# Side-chain changes in a minibinder against a DUF4440 protein

The target was a DUF4440 domain-containing protein from Pseudomonadota: MNGIETIARYEAALRDAMLANDVVTLSELIDDDLVFTAPDGQVLSKDDDLDAHRARLLRLHRLDIIETRSRRVGEMVVTVTKAELSGHFGSTPIDGQFAYTRLWRASGARWRVIAGHASRIG

The starting design was a minibinder of 89 residues: SIDYEALSDEETRALVVRLARQYERTVRRQIRLMAEAIISHSGFSEGEQRELRRELTAASGFKFDYIARMYEAARTMSAAELRREFLLE

The predicted pose of the binder on its target:
Amino acid sequence: MNGIETIARYEAALRDAMLANDVVTLSELIDDDLVFTAPDGQVLSKDDDLDAHRARLLRLHRLDIIETRSRRVGEMVVTVTKAELSGHFGSTPIDGQFAYTRLWRASGARWRVIAGHASRIG
Amino acid sequence: SIDYEALSDEETRALVVRLARQYERTVRRQIRLMAEAIISHSGFSEGEQRELRRELTAASGFKFDYIARMYEAARTMSAAELRREFLLE
């Protein structure tokens, strides 16, 4: 099985879970030791990310994947997903294109995000 | 607080360039922080760490492309277009 094809399915599953605020699925896709850097430079843990979804602080109406680039390095895969977003974080609207860079690591039969960052690209 | 319509065209262009530089610094900091997080995980060889750092930098291509577009836009777009694209936050 091609690891790149597998990771595309994991990126899609993460997208669906984010859009739905599906904390259970997010918790399965994210490593307990996650280090995520937000567009403003704030560093978030797994609990911080799940709390934002659980509280519906992040509310997305649209998260359309335009393109995913990926590259395998050892047991890991680096992805960059360009997506069109719309929604809100708290009272702040989100609208535009963003690039999510993620580091995925194999964990048994599954893949989990262990690090990432997001930035506006348009 | 800033009235972007009060800025001259030259001031508007300079502001967009300044924001592009600030954005570039932020992206570079994010790459460094992510790389540091990776290194803290045991089991990576020095070769794998170097490859991951190279890949994280290359993976930020969409972000560096956006920065390049900001610089180009500052040279080529009208001030009104620049305000719409980059200065409404």

The site lay mostly on the target's β-strands. Binder helix 1 placed Q30 against target T37 and H117, and M34 against target T101, L103 and A115 through H117. Binder helix 2 covered target V73, V78 and V80 and reached I121 near the C-terminus.

All structures and effects described here were predicted by a structural model and, though plausible, have not been checked by experiment. Each round was compared with the working design, the best variant up to that point.

## Helix flanks and the target's C-terminal strand

Round 1 introduced L33F/R69Q, and predicted affinity fell. Binder L33 had grazed target T37 and V43, while binder R69 had hydrogen-bonded to the backbone of target I121. The variant could not be placed reliably, so neither the bulkier ring nor the removal of arginine could be singled out. The starting design was retained.

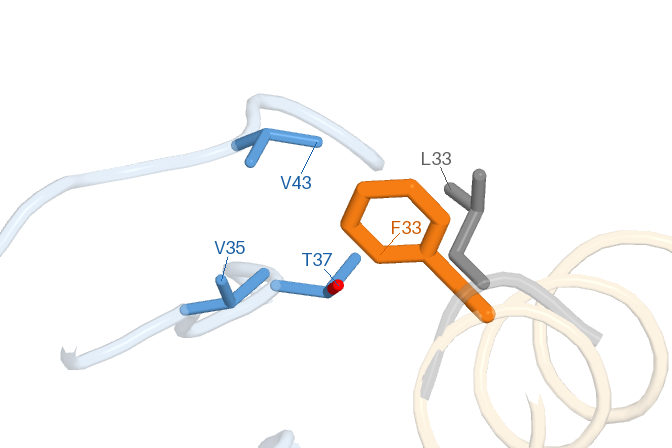
L33F beside target V35, T37 and V43, with the old side chain in gray, the new one in orange and target residues in blue. Each close-up shows one of several predicted models, with close polar atoms joined by dashes; only those that persist from model to model count as bonds in the text.

In round 2, E89R was predicted to strengthen binding. The binder's terminal glutamate had made no lasting contact. The arginine lay near target R120, another positive charge, and binder K63 lost its packing against target I121. These contacts did not explain the gain, but E89R entered the working design.

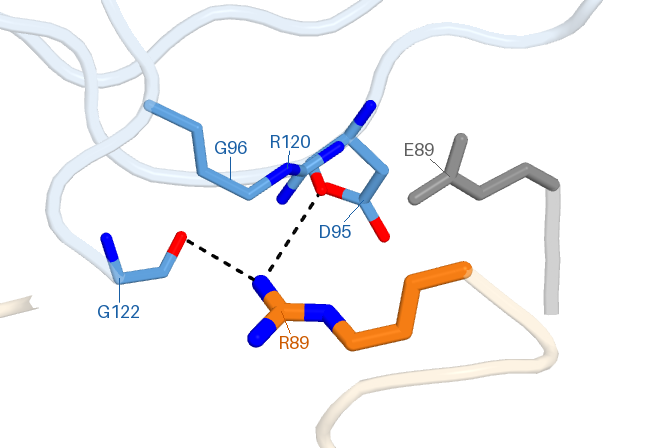
E89R near target D95, G96, R120 and G122, with the old binder laid onto the new pose.

Round 3 paired S40R/K63E, and predicted affinity rose sharply. On helix 1, S40 had lacked a steady partner, whereas R40 brushed target V35. On helix 2, K63 had lain against target A99, H117 and S119 and hydrogen-bonded to H117; E63 kept only the packing against S119. Elsewhere, binder H41 settled against target I114 and binder F44 against target V73. The helices may have seated better, though neither change could be credited alone. Both were carried forward.

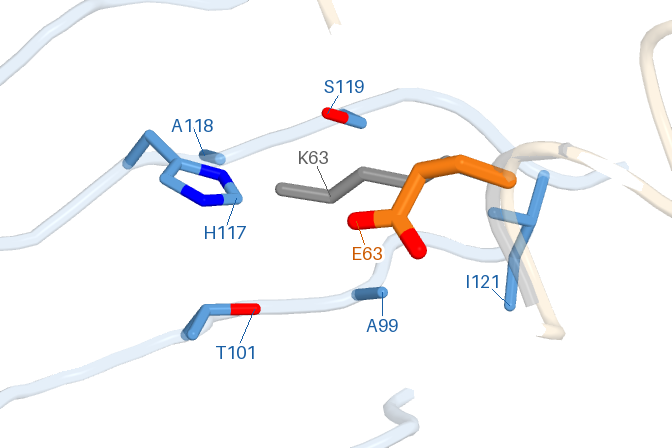
K63E among target A99, T101, H117, S119 and I121.

## The hydrophobic patch around target M76 and L103

I38G, in round 4, was predicted to boost binding and was kept. The helix 1 isoleucine had rested on target M76 and L103, while glycine only skimmed those residues and I114. Neighboring parts of the binder made closer contact: M34 with target H117, F44 with target M76, and E51 with target V73. Glycine usually costs a helix some stability, so the gain suggested that removing the side chain let the surrounding surface fit more closely.

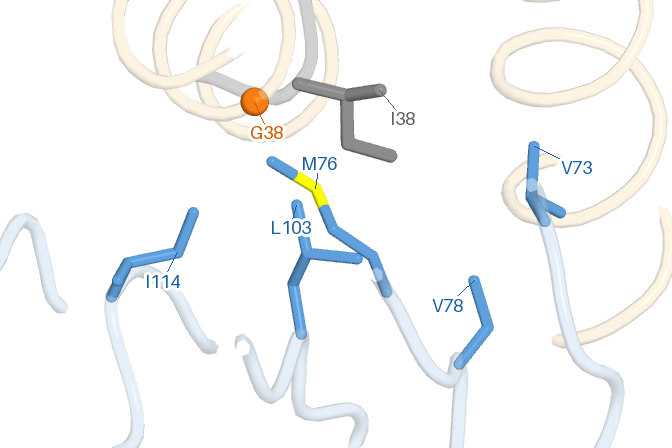
I38G facing target V73, M76, V78, L103 and I114.

Round 5 made F44L in the loop between the helices, leaving predicted affinity about the same. The ring had covered target V73, G74 and M76. Leucine reached only M76, which binder L52 now contacted too. A smaller hydrophobic residue seemed sufficient, but the working design kept F44.

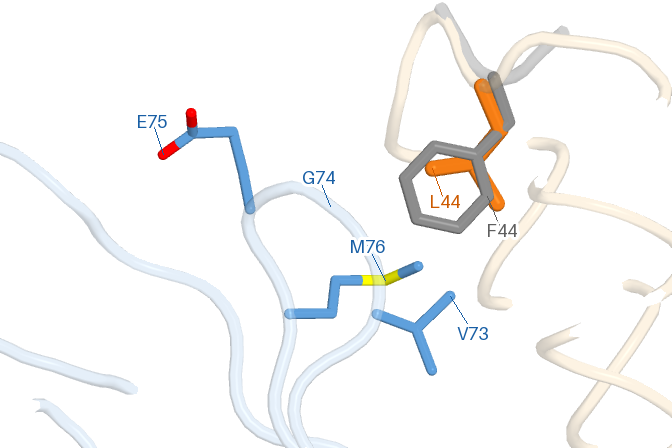
F44L beside target V73, G74, E75 and M76.

## The strand from target A115 to G122

With E63A in round 6, predicted affinity held steady. Binder E63 had by now formed a hydrogen bond to target S119 and lay against S119 and I121, both of which alanine scarcely reached. Binder Q30 gained a hydrogen bond to the backbone of target A38. The glutamate's contacts appeared dispensable or easily offset, and the change was not adopted.

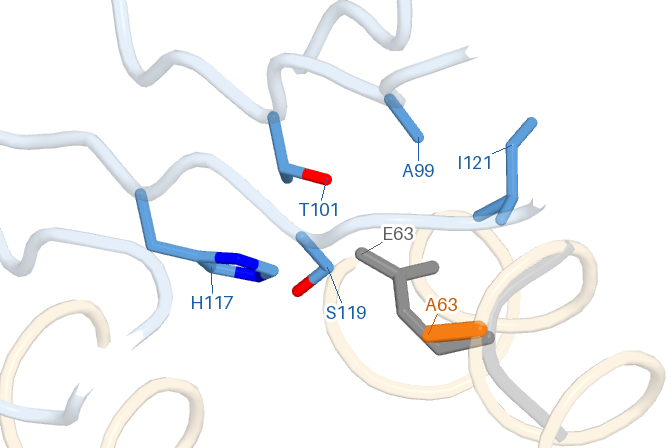
E63A near target A99, T101, H117, S119 and I121.

Round 7, M34S, was predicted to weaken binding greatly. From helix 1, methionine had spread across two target strands, touching T101 through L103 and A115 through H117. Serine made only glancing contact with part of that surface. Binder Q30 also lost its hydrogen bond to target H117, and binder F44 left target V73. The long, flexible nonpolar side chain probably anchored the helix in a way that a short polar one could not. M34 stayed.

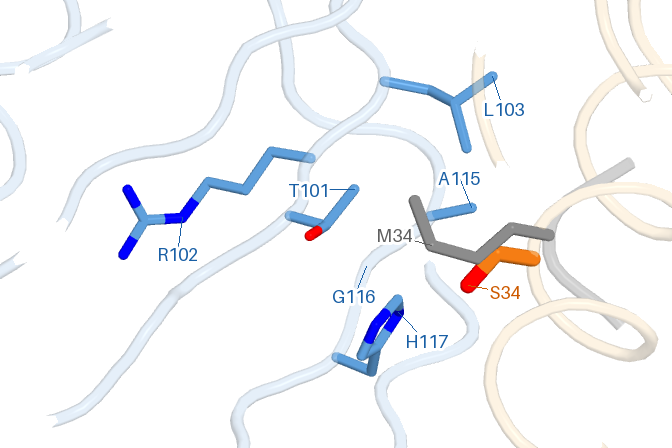
M34S over target T101, R102, L103, A115, G116 and H117.

Y66R in round 8 made little difference to predicted binding. On helix 2, tyrosine had lain along target R120, I121 and G122, and arginine still contacted R120 and I121. Its long aliphatic stem may have replaced much of the ring's packing. Y66 was retained.

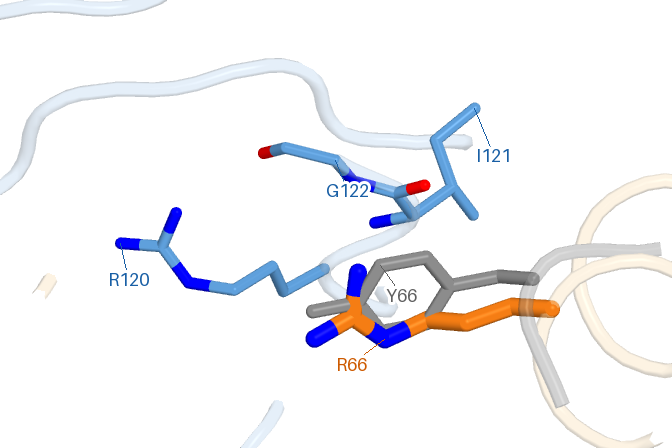
Y66R alongside target R120, I121 and G122.

## The target's R71–V73 edge and the adjoining sheet

Round 9 tried E51L on helix 2, and predicted affinity was essentially unchanged. Glutamate and leucine both leaned on target V73, so a more hydrophobic side chain brought no evident advantage. The change was set aside.

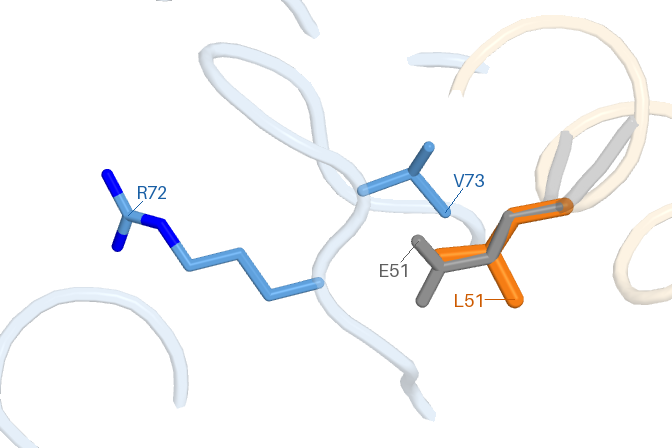
E51L next to target R72 and V73.

In round 10, G38I/E63S was predicted to diminish binding severely and was dropped. The restored isoleucine pressed on target L103, while serine lost the glutamate's hydrogen bond to target S119 and only grazed S119 and I121. Binder F44 came off target V73. Other contacts appeared, including a salt bridge from binder E55 to target R71, without rescuing the design. Round 4 pointed to bulk at position 38 as part of the cause, although a contribution from S63 could not be excluded.

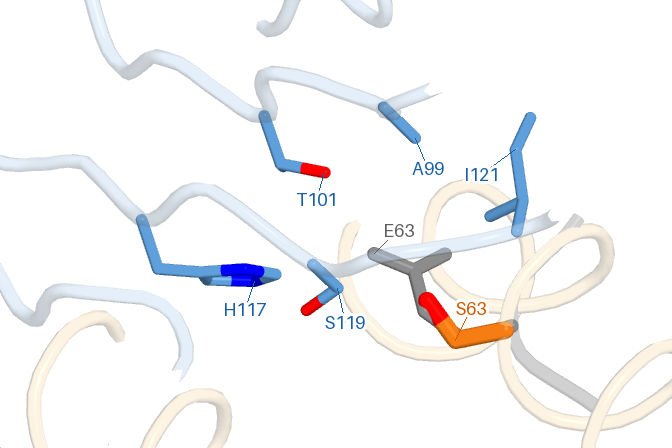
E63S near target A99, T101, H117, S119 and I121.

Predicted affinity stayed level with E55D in round 11. The shorter acid on helix 2 kept both the negative charge and the packing against target R71 and V73, suggesting that exact reach mattered little here. The working design kept E55.

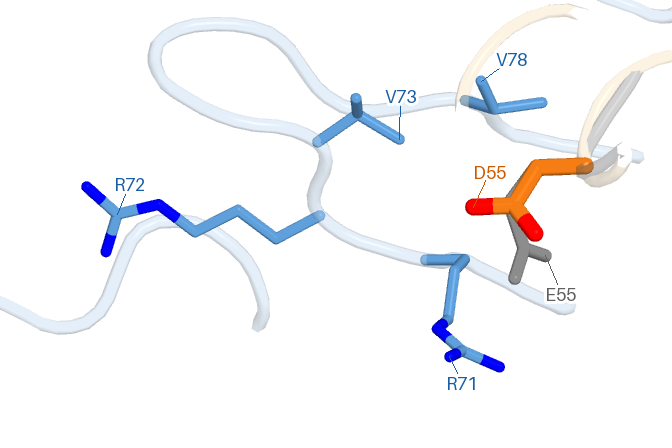
E55D beside target R71, R72, V73 and V78.

Round 12 combined G38E/L56N, and predicted affinity fell steeply. Binder G38 had sat just within reach of target M76, L103 and I114, and binder L56 had rested on target V78. No dependable pose emerged for the variant. Both changes put polar groups opposite nonpolar surface, where shedding water would probably be costly, and glutamate also added bulk. Their effects could not be separated, and neither was kept.

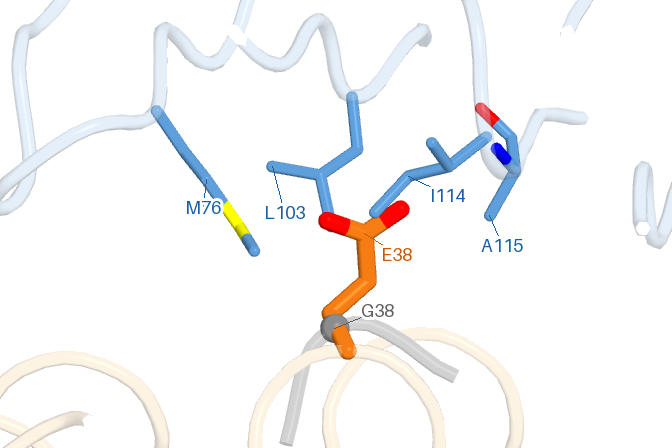
G38E near target M76, L103, I114 and A115, with the variant laid onto the earlier design's pose.

E36A, in round 13, had no appreciable effect on predicted binding. Neither residue made a persistent target contact from this helix 1 position, consistent with a side chain outside the interface. E36 remained.

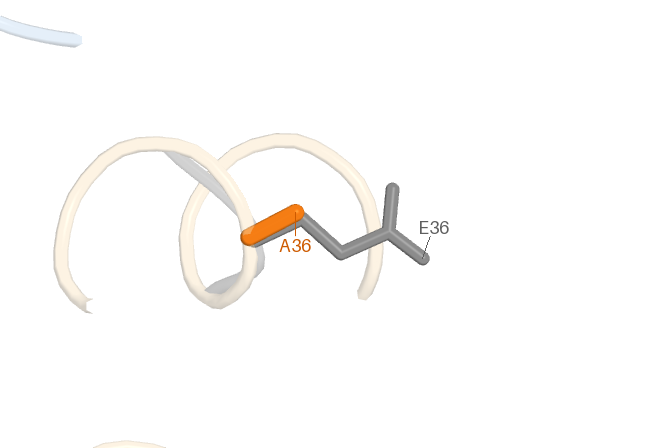
E36A on the binder, with no target residue close enough to be drawn.

Round 14 tested E51R, and predicted affinity hardly moved. Arginine preserved the contact with target V73 and added a hydrogen bond to the backbone of target R72. Acidic, nonpolar and basic residues had now performed alike at binder position 51, perhaps because each offered a few carbons to the valine. E51 was left in place.

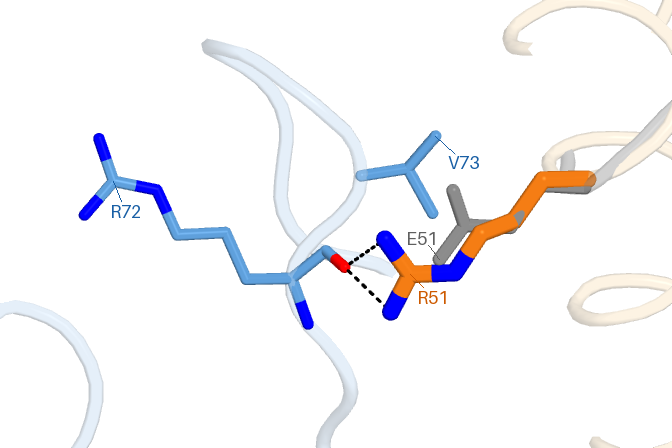
E51R next to target R72 and V73.

## Around target T37 and H117

In round 15, Q30S/E63K was predicted to strengthen binding. Binder S30 still lay against target T37 and H117 but lacked glutamine's hydrogen bond to the histidine. At binder position 63, lysine gave up glutamate's hydrogen bond to target S119, stretched along A99, H117 and S119, and hydrogen-bonded to T101 and the H117 backbone. Binder L33 gained packing against target V35 and V43, while binder Y23 lost target S119 and R120, and binder M34 lost target H117.

Since lysine had been removed in the favorable pair of round 3, its value may have depended on its neighbors, with the smaller S30 perhaps leaving it room. Neither change was tested alone, and both joined the working design.

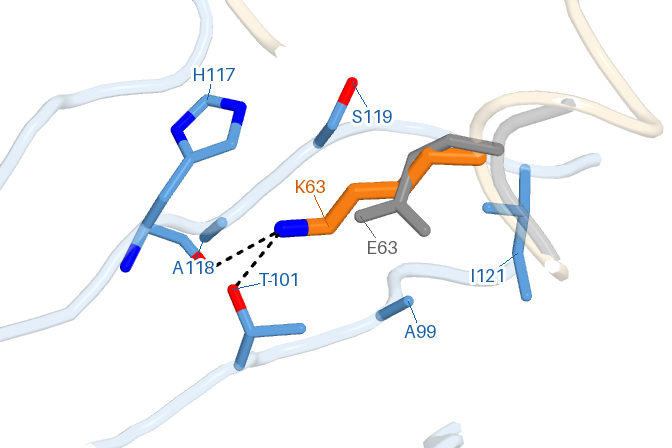
E63K among target A99, T101, H117, S119 and I121.

R29M in round 16 left predicted binding much as it was. The helix 1 arginine had brushed target G41 and V43, and methionine sat more firmly against G41. This peripheral contact seemed to add little, and the change was not taken up.

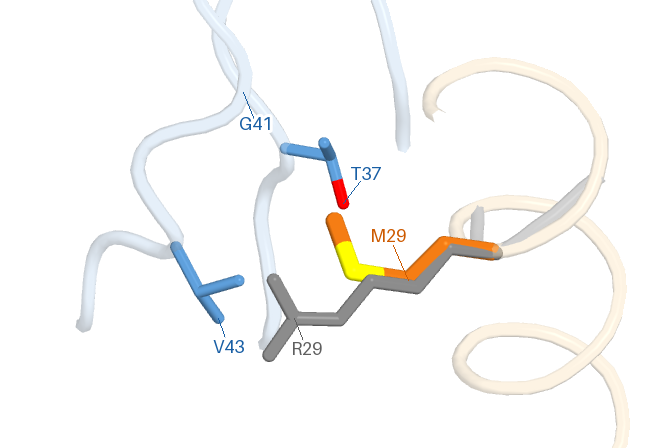
R29M near target T37, G41 and V43.

## The helix ends beside the binder's connecting loop

Round 17 introduced E51L/L52K, which was predicted to diminish binding. Binder position 51 lost its hold on target V73. Binder L52 had contacted target L103, whereas K52 lay against V73 instead. A salt bridge formed between binder E55 and target R71, but binder A59 left target V80. Because E51L alone had been neutral in an earlier working design, placing a charge at the nonpolar position 52 was the likelier cause. The pair was discarded.

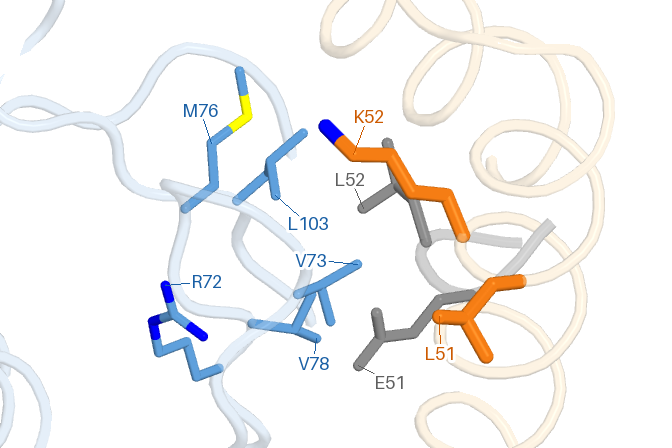
E51L/L52K beside target R72, V73, M76, V78 and L103.

With H41K/K63T in round 18, predicted affinity was about the same. Binder H41 had hydrogen-bonded to target D31 and rested against R105 and I114. Lysine kept that packing, formed salt bridges with target D31 and D33, and hydrogen-bonded through its backbone to R105. Binder T63 lost the hydrogen bonds of K63 and contacted only target S119, while binder S30 and S60 gained hydrogen bonds to target T37 and H117, respectively. Gains and losses may have cancelled, or both changes may have been neutral. Neither was adopted.

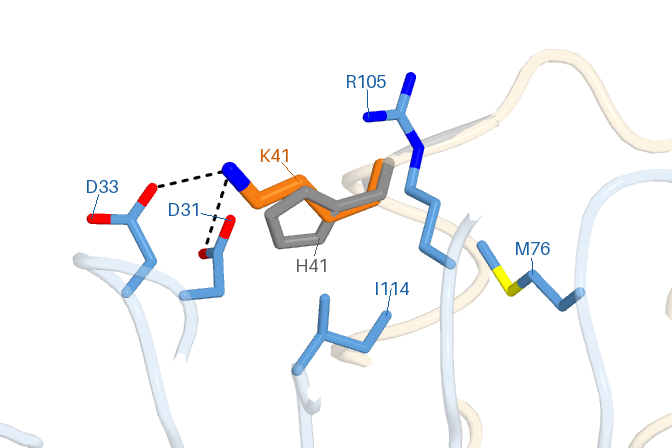
H41K among target D31, D33, M76, R105 and I114.

Round 19 made G38W/H41V, and predicted affinity fell markedly. Tryptophan lay fully against target M76, L103 and I114, which glycine had only skimmed, while valine kept none of histidine's contacts. Binder F44 lost target V73 and M76, and binder E51 also lost V73. The large ring may have propped this end of the binder away from the sheet, although losing H41 could have contributed as well. The working design was unchanged.

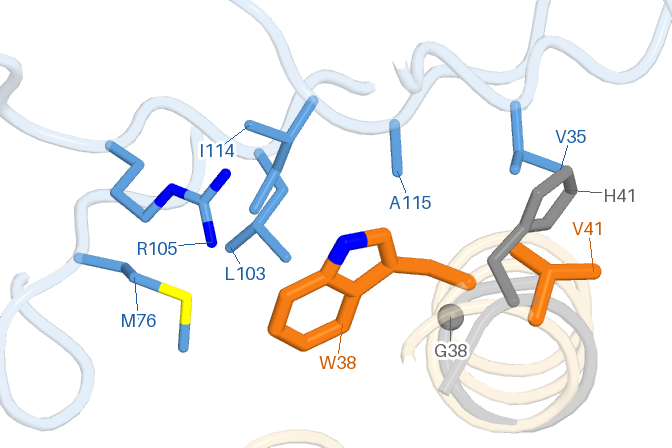
G38W/H41V near target M76, L103, R105 and I114, with the old binder laid onto the new pose.

## The whole interface

The highest-ranked variant was that of round 15, which carried Q30S/I38G/S40R/E89R, with position 63 back at its original lysine. Its modelled interface was confident, and its predicted affinity was far above that of the start.

Its sequence was: SIDYEALSDEETRALVVRLARQYERTVRRSIRLMAEAGIRHSGFSEGEQRELRRELTAASGFKFDYIARMYEAARTMSAAELRREFLLR

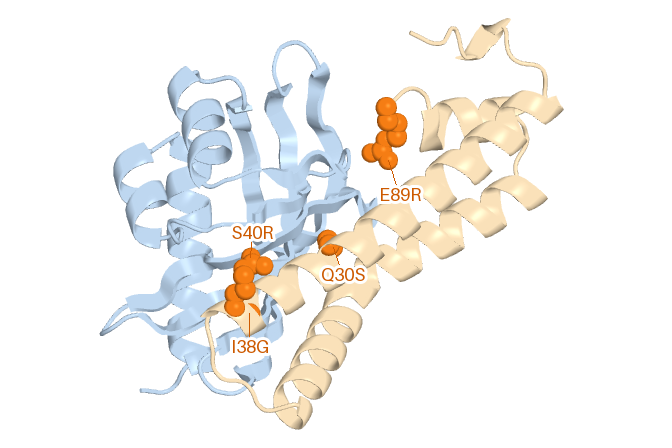
The whole final complex, with the target in pale blue, the binder in pale orange and the side chains that differ from the start as orange spheres.

The predictions favored two helices lying close against the target's largely nonpolar sheet. The clearest requirements were a long hydrophobic side chain at binder position 34, over target T101 and A115, and minimal bulk at position 38, opposite target M76 and L103. Binder F44, L52, L56, A59 and F62 extended the nonpolar contact across target V73, M76, L103, V78 and V80. Leucine served equally well at 44, support for L52 and L56 came only from paired changes, and A59 and F62 were never varied.

Among the binder's polar residues, the predictions favored a small S30 together with K63 near target H117, and accepted histidine or, alongside T63, lysine at position 41 near target D31. R40 and R89 came with predicted gains that their own contacts did not explain. Binder positions 29, 36, 51, 55 and 66 tolerated the single changes tried, and an added hydrogen bond or salt bridge did not reliably raise predicted affinity. The predictions argued against shortening M34 to a polar residue, against filling the space at position 38 and, less directly, against charged or polar side chains at 52 and 56.